# An antibody Fv against the helical face of FlgC

The binder covers a largely helical surface of the flagellar basal-body rod protein FlgC. Leucine, alanine and methionine side chains form a nonpolar patch there, with charged residues on the same helices and in nearby loops.

Target sequence: MDFASTLGVSASGMDAQSQRLRVIAENLANQDTTGSTPGADPYRRKTITFSEALNDETGASEVGVERIGRDERYFETRFDPSHPAANAQGYVKIANVDSMVEMTDMREAERSYTANLNTMQTTRTMLSRTLDLLK

Starting antibody Fv: VH: EVQLVESGGGLVQPGGSLRLSCAASGFRFSKFYMNWVRQAPGKGLEWVSWISNDGSSTYYADSVKGRFTISRDNAKNSLSLQMNSLRDEDTAVYYCARALGGGTYGPINVWGQGTTVTVSS VL: DIQMTQSPSSVSASVGDRVTITCRASQGIGFYLAWYQQKPGKAPKFLIYAKLPFQSGVPSRFSGSGSGTDFTLTISSLQPEDFATYYCLQIESSPYTFGGGTKVEIK

Predicted starting complex, target first:
């Protein structure tokens, strides 16, 4: 029966996209987070990578989170000499979070989550109706 | 610190005009969609308008469309709302508000303290 | 335009109570719903978007749930500082629309 593999694949996709949304939310929540001492680093963007893994019970390839890491790109700066994190030259390091990129990535993750949810709900409905026919 | 400071509120007669301004600081203003939200005395919040990060796209609530114009000057880090043909129902506190992120949409995450507009005879 | 129906309009509760506030959208809005807290005489404060806290310092007692048309903000253990009016906002499509608000009063 294909129901078990479809439910497993859809559930793994929903979980992966939920973790992606949490990473994006943390990045966006910290896009304005600076250091607290002169010259200190601000918040550094988190990254997420995915991998495929075979489900031994169903034979289907499912998605999982491989790694949550940090974006190593340099920090841009802003002139703000009165800021507690300003260096001797008056510059404050800014988090390497691009809010436009994060919002685009969020919309993609939300679409993927919804697609997996719809597949799961359709599969559950078909299973329920099949079970009703066996009664 | 991220700040939004509104100004330009006041008392105006019906049919009059007023221009609100919002000074932004502490963030890269040109990266964010900006909003105006208002609240009539004792009433709930009403979204008024947004403008895209580069100013190329705008949208208005039906209650103000054709009368209000949102604009921005990214060189001066300022947001404006030109209000024409004012009515009694436009009486409210007007909040300048920053969207959470760029792109087409983002929830409002930073609010100014508001400026009061009173429209009365 | 998407209408947001928020309920209840007010609730009286004691410190420590669980408080639940709901918003219903007139059509599906996916996850595109935000929650705000407003105290008298103050600007609104951003709490939650897409069920997640997007503002540092939001207490863990605040949580959001739901998708599509039915959304819930839950305060798991009401504190005296939670006396405020709460609003939902949909941003799935313009014009953006707020719910009517829920005033939470401490008994």
């Amino acid at each position: 029966m294909d129901f078990a593999s479809t439910l497993g694949v859809s559930a793994s996709g929903m979980d992966a996209q939920s973790q992606r949304l949490r990473v994006i939310a943390e990045n966006l929540a910290n896009q304005d987070t600076t250091g607290s001492t002169p010259g200190a680093d601000p918040y550094r963007r988190k990254t997420i990578t995915f991998s495929e893994a075979l489900n031994d019970e169903t034979g289907a390839s499912e998605v999982g989170v491989e790694r949550i890491g940090r974006d190593e790109r340099y920090f841009e700066t802003r002139f703000d000499p009165s800021h507690p994190a300003a260096n001797a030259q008056g510059y404050v390091k800014i988090a390497n979070v691009d809010s436009m990129v994060e919002m685009t990535d969020m919309r993609e993750a939300e679409r993927s989550y919804t697609a997996n949810l719809n597949t799961m709900q359709t599969t559950r409905t078909m299973l329920s109706r099949t079970l009703d026919l066996l009664k | 610190e991220v700040q939004l400071v509104e100004s330009g509120g006041g008392l105006v007669q019906p049919g009059g005009s007023l221009r609100l301004s919002c000074a932004a600081s502490g963030f890269r203003f040109s990266k964010f969609y900006m909003n105006w939200v208002r609240q009539a005395p004792g009433k709930g919040l009403e979204w008024v308008s947004w403008i895209s990060n580069d100013g190329s796209s705008t949208y208005y609530a039906d209650s103000v469309k054709g009368r209000f114009t949102i604009s921005r000057d990214n060189a001066k880090n300022s947001l404006s709302l030109q209000m024409n043909s004012l009515r009694d129902e436009d009486t409210a506190v007007y909040y300048c508000a920053r969207a959470l992120g760029g792109g087409t949409y983002g929830p409002i995450n930073v609010w100014g303290q508001g400026t009061t507009v009173t429209v009365s005879s | 335009d998407i209408q947001m129906t928020q309920s209840p309009s007010s609730v009286s509760a004691s410190v420590g109570d669980r408080v639940t506030i709901t918003c219903r959208a007139s059509q599906g809005i996916g996850f595109y719903l935000a929650w705000y807290q407003q105290k008298p005489g103050k600007a609104p404060k951003f709490l939650i978007y897409a069920k997640l806290p997007f503002q540092s310092g939001v207490p863990s007692r605040f949580s959001g749930s739901g998708s599509g048309t039915d959304f819930t903000l839950t305060i798991s253990s009401l504190q005296p500082e939670d006396f405020a009016t709460y609003y939902c906002l949909q941003i799935e499509s313009s014009p953006y629309t707020f719910g009517g608000g829920t005033k939470v009063e401490i008994k």

All structures and binding changes described here are computed predictions, not experimental observations. Numbering is sequential along each chain, and binder residues are marked heavy or light. Each trial is compared with its parent, the best design up to that point.

## The target's loops and nonpolar patch

Trial 1. Heavy Arg28 forms a salt bridge with target Glu76, and light Phe54 rests on target Ala25, Leu28 and Met106. What follows from changing heavy Arg28 to Thr and light Phe54 to Leu?

Prediction: Predicted binding is essentially unchanged, and the parent stays. Light Leu54 covers the same nonpolar residues. Heavy Thr28 only grazes target Ile94, but heavy Lys31 takes over the salt bridge and light Tyr49 gains contact with target Met103, which may offset the loss.

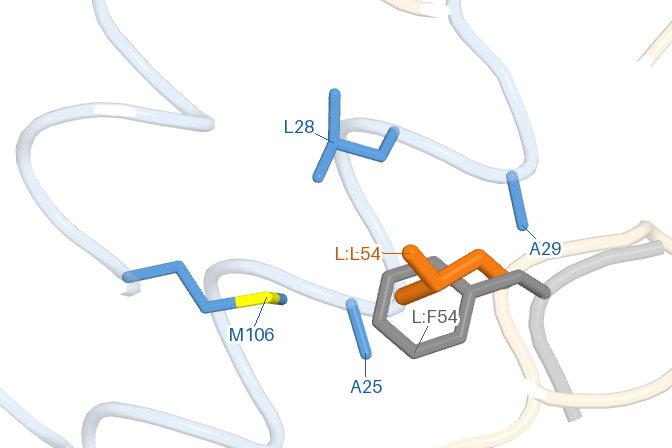
Light Phe54 to Leu, with the old side chain gray, the new one orange, and target Ala25, Leu28, Ala29 and Met106 blue. Here and below, any dashes link polar atoms that lie close in one sampled model; the discussion ignores those that don't recur across predictions.

Trial 2. Heavy Phe32 lies against target Gln31 and Ser99, while heavy Gly106 brushes target Met103. How do heavy Phe32 to Gln and heavy Gly106 to Tyr fare together?

Prediction: The variant is predicted to bind worse and is set aside. It cannot be placed reliably on the target, so its contacts are unknown. Lost aromatic packing or crowding where the glycine was could be responsible.

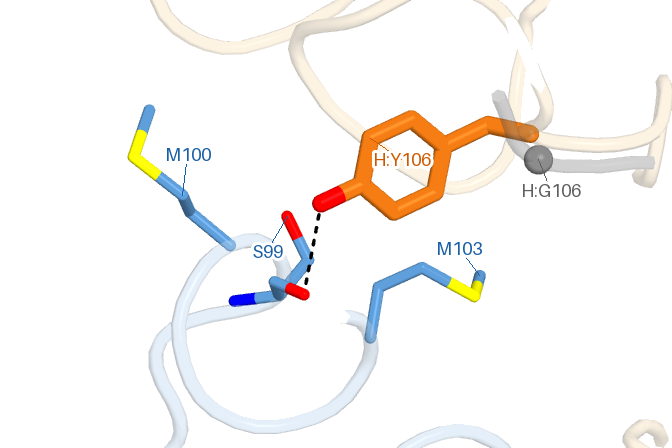
Heavy Gly106 to Tyr, beside target Ser99, Met100 and Met103.

Trial 3. Heavy Arg98 makes a salt bridge with target Asp32, and light Phe54 covers target Ala25, Leu28 and Met106. What is the effect of heavy Arg98 to Leu with light Phe54 to Tyr?

Prediction: Predicted affinity decreases sharply, and the parent is kept. No dependable binding geometry emerges. Leucine cannot form the salt bridge, and tyrosine brings a hydroxyl to a nonpolar surface, so either substitution may contribute.

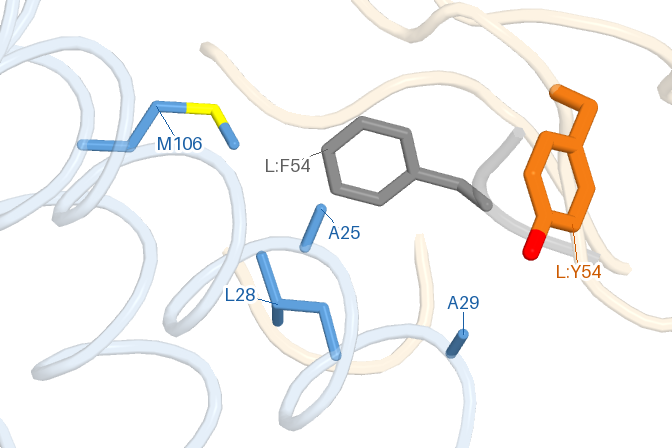
Light Phe54 to Tyr, laid onto the parent's pose near target Ala25, Leu28, Ala29 and Met106.

Trial 4. In CDR-H3, heavy Thr104 just reaches target Arg107, and heavy Asn109 skims target Gln31. What happens with heavy Thr104 to Asp and heavy Asn109 to Asp?

Prediction: The variant is about level with the parent by the score and is not adopted. Heavy Asp104 finds no lasting partner, and heavy Asp109 sits near the like charge of target Asp32. Any repulsion may be balanced by new packing, of heavy Tyr105 against target Arg107 and of heavy Pro107 and light Tyr49 against target Met103.

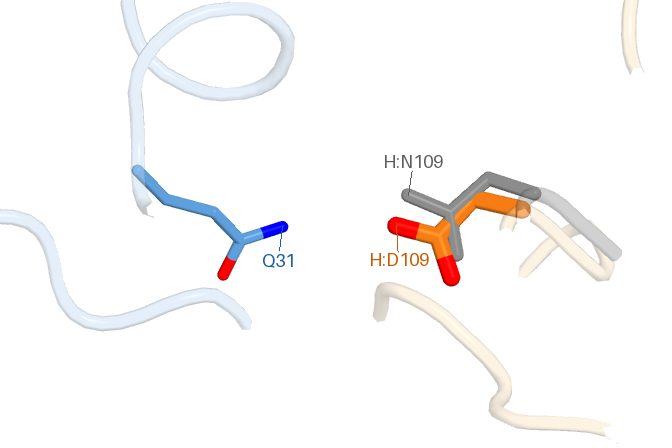
Heavy Asn109 to Asp, shown with target Gln31.

## CDR-L2 and its surroundings

Trial 5. Light Phe54 still sits against target Ala25, Leu28 and Met106. What does light Phe54 to Glu do alone?

Prediction: This design is predicted to bind far more weakly and is dropped. Its placement is uncertain, but in this parent the substitution probably puts a charge on a nonpolar patch, where shedding water is costly.

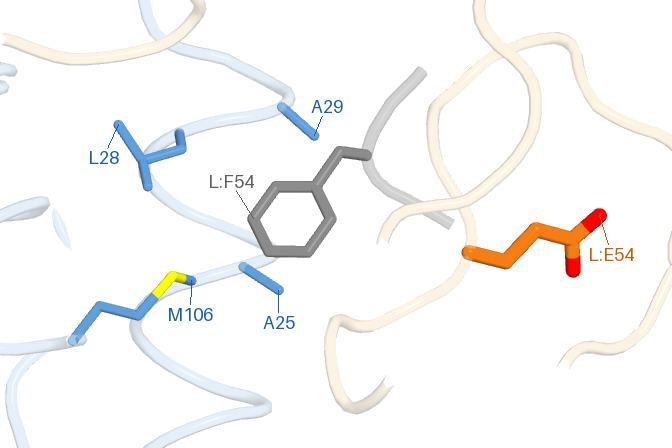
Light Phe54 to Glu, overlaid on the parent's pose with target Ala25, Leu28, Ala29 and Met106.

Trial 6. Heavy Pro107 has marginal contact with target Met103, as light Gln55 does with target Ala29. How does the design respond to heavy Pro107 to Leu and light Gln55 to Leu?

Prediction: Predicted binding is improved, and both substitutions enter the parent. Light Leu55 settles against target Ala25, Leu28 and Ala29, heavy Leu107 remains peripheral, and heavy Tyr33 gains contact with target Met100. The added hydrophobic packing is a plausible cause, though neither substitution is tested alone.

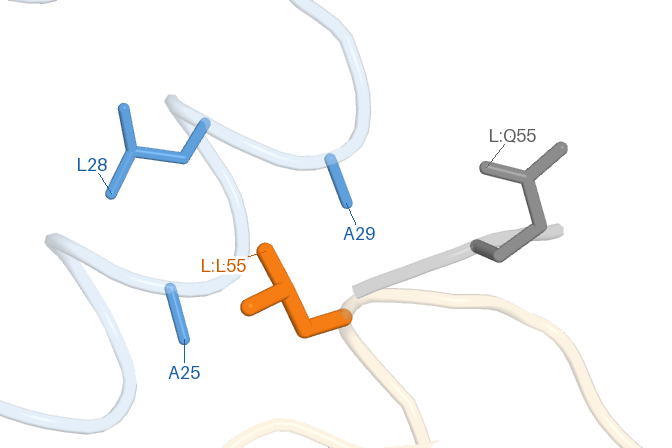
Light Gln55 to Leu by target Ala25, Leu28 and Ala29, with the old binder laid onto the new pose.

Trial 7. The backbone of heavy Gly26 hydrogen-bonds to target Arg78, and light Tyr32 leans on target Arg107. What comes of heavy Gly26 to Glu with light Tyr32 to Glu?

Prediction: Predicted binding is greatly reduced, so neither is kept. The modelled complex is too uncertain to supply an explanation. A nearby arginine evidently does not ensure that a glutamate will suit a position.

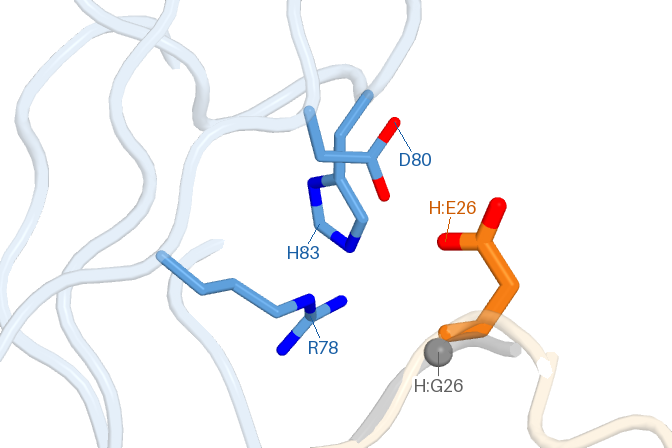
Heavy Gly26 to Glu, placed on the parent's pose beside target Arg78, Asp80 and His83.

Trial 8. Light Lys51 has no consistent contact with FlgC, and light Phe54 now lies against target Arg22 and Ala25. What results from light Lys51 to His and light Phe54 to Glu?

Prediction: Predicted affinity increases, and this variant becomes the parent. Light Glu54 forms a salt bridge with target Arg22 and contacts target Glu26, while light His51 grazes target Leu21. The contrast with trial 5 probably reflects context: with light Leu55 on the nonpolar patch, its neighbour faces a positive partner. The histidine may also contribute.

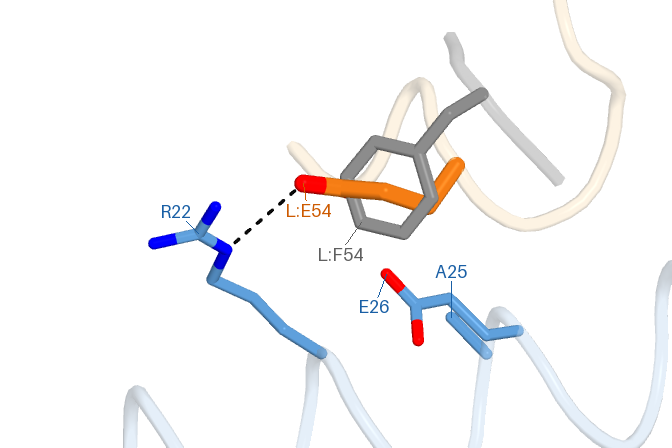
Light Phe54 to Glu, among target Arg22, Ala25 and Glu26.

## Around the helix from target Ser99 to Glu110

Trial 9. Heavy Gly26 bonds through its backbone to target Arg78, and heavy Leu100 nestles against target Leu28 and Met103. How do heavy Gly26 to Tyr and heavy Leu100 to Phe compare with the parent?

Prediction: The pair is far inferior by the score and is discarded. Heavy Tyr26 keeps the hydrogen bond and adds target Asp80, while heavy Phe100 keeps the leucine's partners and adds target Gln31. These contacts do not explain the loss, though strain from the larger side chains is possible.

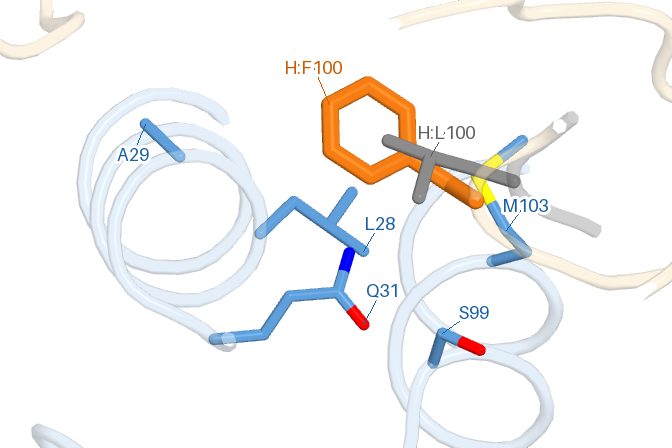
Heavy Leu100 to Phe, with target Leu28, Ala29, Gln31, Ser99 and Met103.

Trial 10. Light Tyr32 lies across target Arg107 and Glu110. What is expected of light Tyr32 to Lys?

Prediction: The variant is predicted to bind much worse, and the parent stands. Light Lys32 touches target Glu110 without a salt bridge and loses target Arg107, while light Tyr49 gains packing against that glutamate. Repulsion between the lysine and the arginine is a likely reason.

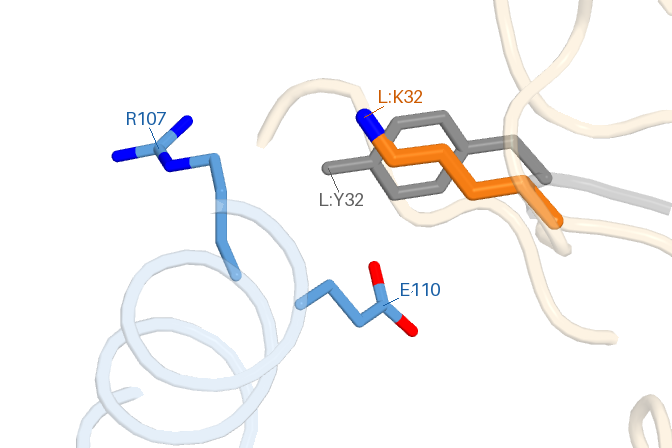
Light Tyr32 to Lys, next to target Arg107 and Glu110.

Trial 11. Heavy Gly101 skims target Ser99, Met100 and Met103, and light Leu52 fits against target Leu21, Ala25 and Met106. What follows from heavy Gly101 to Glu with light Leu52 to Ile?

Prediction: There is a large decrease in predicted affinity, and both are left behind. No trustworthy pose is found. Glutamate may lack room so near the helix, although the different branching of isoleucine could matter too.

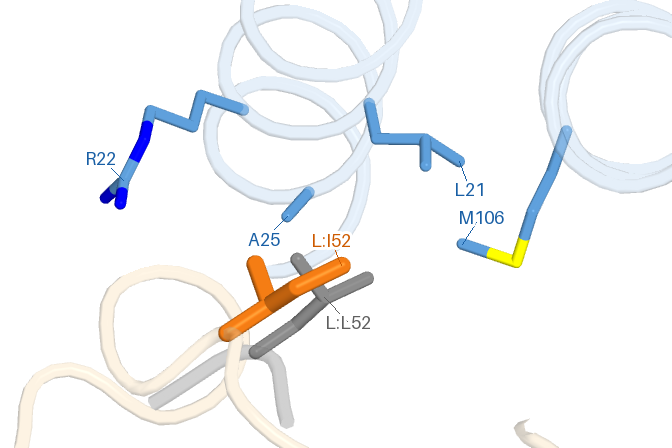
Light Leu52 to Ile, with target Leu21, Arg22, Ala25 and Met106.

Trial 12. Heavy Phe32 contacts target Gln31. Light Tyr49, a framework residue, rests on target Met106 and hydrogen-bonds to target Glu110. What happens with heavy Phe32 to Ser and light Tyr49 to Pro?

Prediction: Predicted binding is strongly reduced, leaving the parent in place. New contacts cannot be assigned with confidence. Both aromatic rings are gone and proline may distort the framework, but these effects cannot be separated.

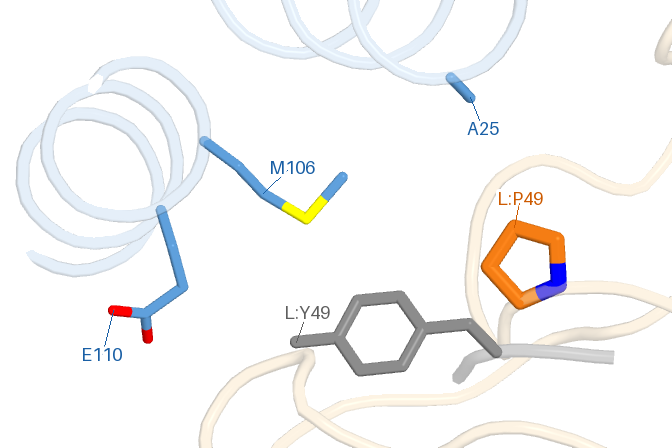
Light Tyr49 to Pro, near target Ala25, Met106 and Glu110.

Trial 13. Light Tyr32 still touches target Arg107 and Glu110. How does light Tyr32 to Ser fare?

Prediction: The design is predicted to bind more tightly, and the serine is carried forward. Light Ser32 itself makes no persistent contact. However, heavy Tyr105 now meets target Met103 and hydrogen-bonds to target Glu110, and heavy Asn53 reaches target Met100. A small, neutral residue may let CDR-H3 settle closer in a way that tyrosine, lysine and glutamate do not.

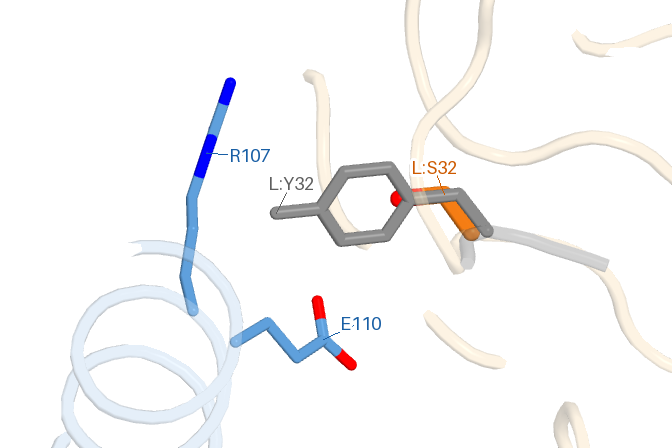
Light Tyr32 to Ser, next to target Arg107 and Glu110.

Trial 14. Heavy Gly101 makes glancing contact with target Ser99, Met100 and Met103. What does heavy Gly101 to Ser do?

Prediction: By the score the variant is far inferior, so glycine stays. Heavy Ser101 presses on target Ser99 and Met103. Heavy Tyr33 and Asn53 lose target Met100, and heavy Leu100 trades contact with target Ser99 for a backbone hydrogen bond to target Gln31. Even a small side chain seems to shift the heavy chain's fit, which is consistent with trial 11.

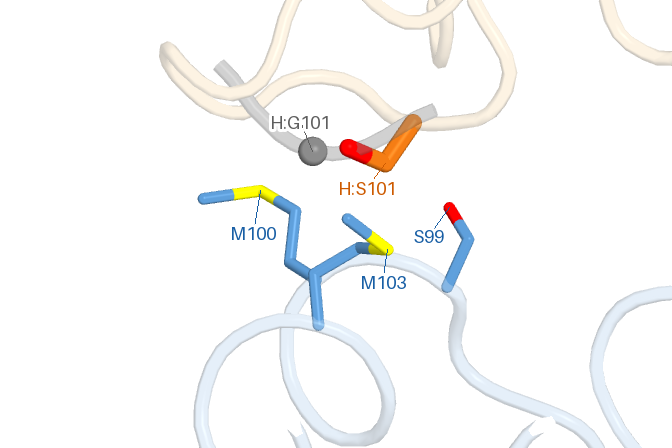
Heavy Gly101 to Ser, beside target Ser99, Met100 and Met103.

## The whole interface

The best design comes from trial 13. It combines heavy Pro107 to Leu with light Tyr32 to Ser, Lys51 to His, Phe54 to Glu and Gln55 to Leu. It is predicted to bind far better than the start, and its interface is modelled with confidence.

Final sequence: VH: EVQLVESGGGLVQPGGSLRLSCAASGFRFSKFYMNWVRQAPGKGLEWVSWISNDGSSTYYADSVKGRFTISRDNAKNSLSLQMNSLRDEDTAVYYCARALGGGTYGLINVWGQGTTVTVSS VL: DIQMTQSPSSVSASVGDRVTITCRASQGIGFSLAWYQQKPGKAPKFLIYAHLPELSGVPSRFSGSGSGTDFTLTISSLQPEDFATYYCLQIESSPYTFGGGTKVEIK

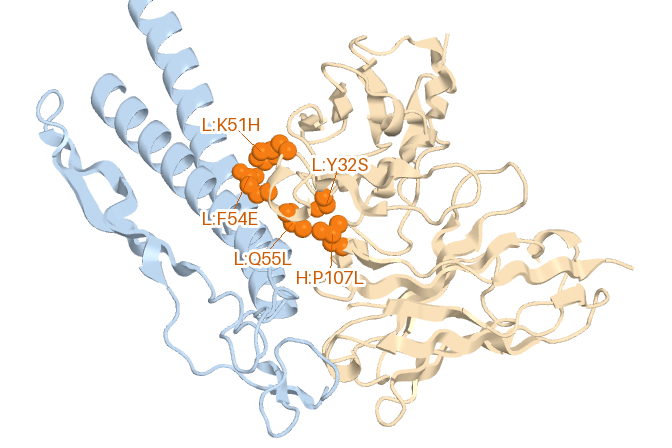
The final complex, with the target pale blue, the binder pale orange, and side chains that differ from the start as orange spheres.

The predictions favor a hydrophobic centre, with leucines at heavy 100, light 52 and light 55 together covering target Ala25, Leu28, Met103 and Met106. Aromatic residues surround it: heavy Phe32 and Tyr33, light Phe31, and the tyrosines at heavy 105 and light 49 that hydrogen-bond to target Glu110. At the rim, heavy Arg28 and Arg98 pair with target Glu76 and Asp32, and light Glu54 and Glu92 with target Arg22 and Arg107. Heavy Arg28 appears replaceable, and light Glu54 is favored only in the setting that includes light Leu55 and His51.

The predictions also favor leaving room, with glycine at heavy 101 and a small, neutral residue at light 32. They argue against charge on the nonpolar patch and lysine beside target Arg107. More tentatively, because the evidence comes from paired substitutions, they argue against replacing heavy Gly26, Phe32, Arg98 or Leu100, or light Tyr49.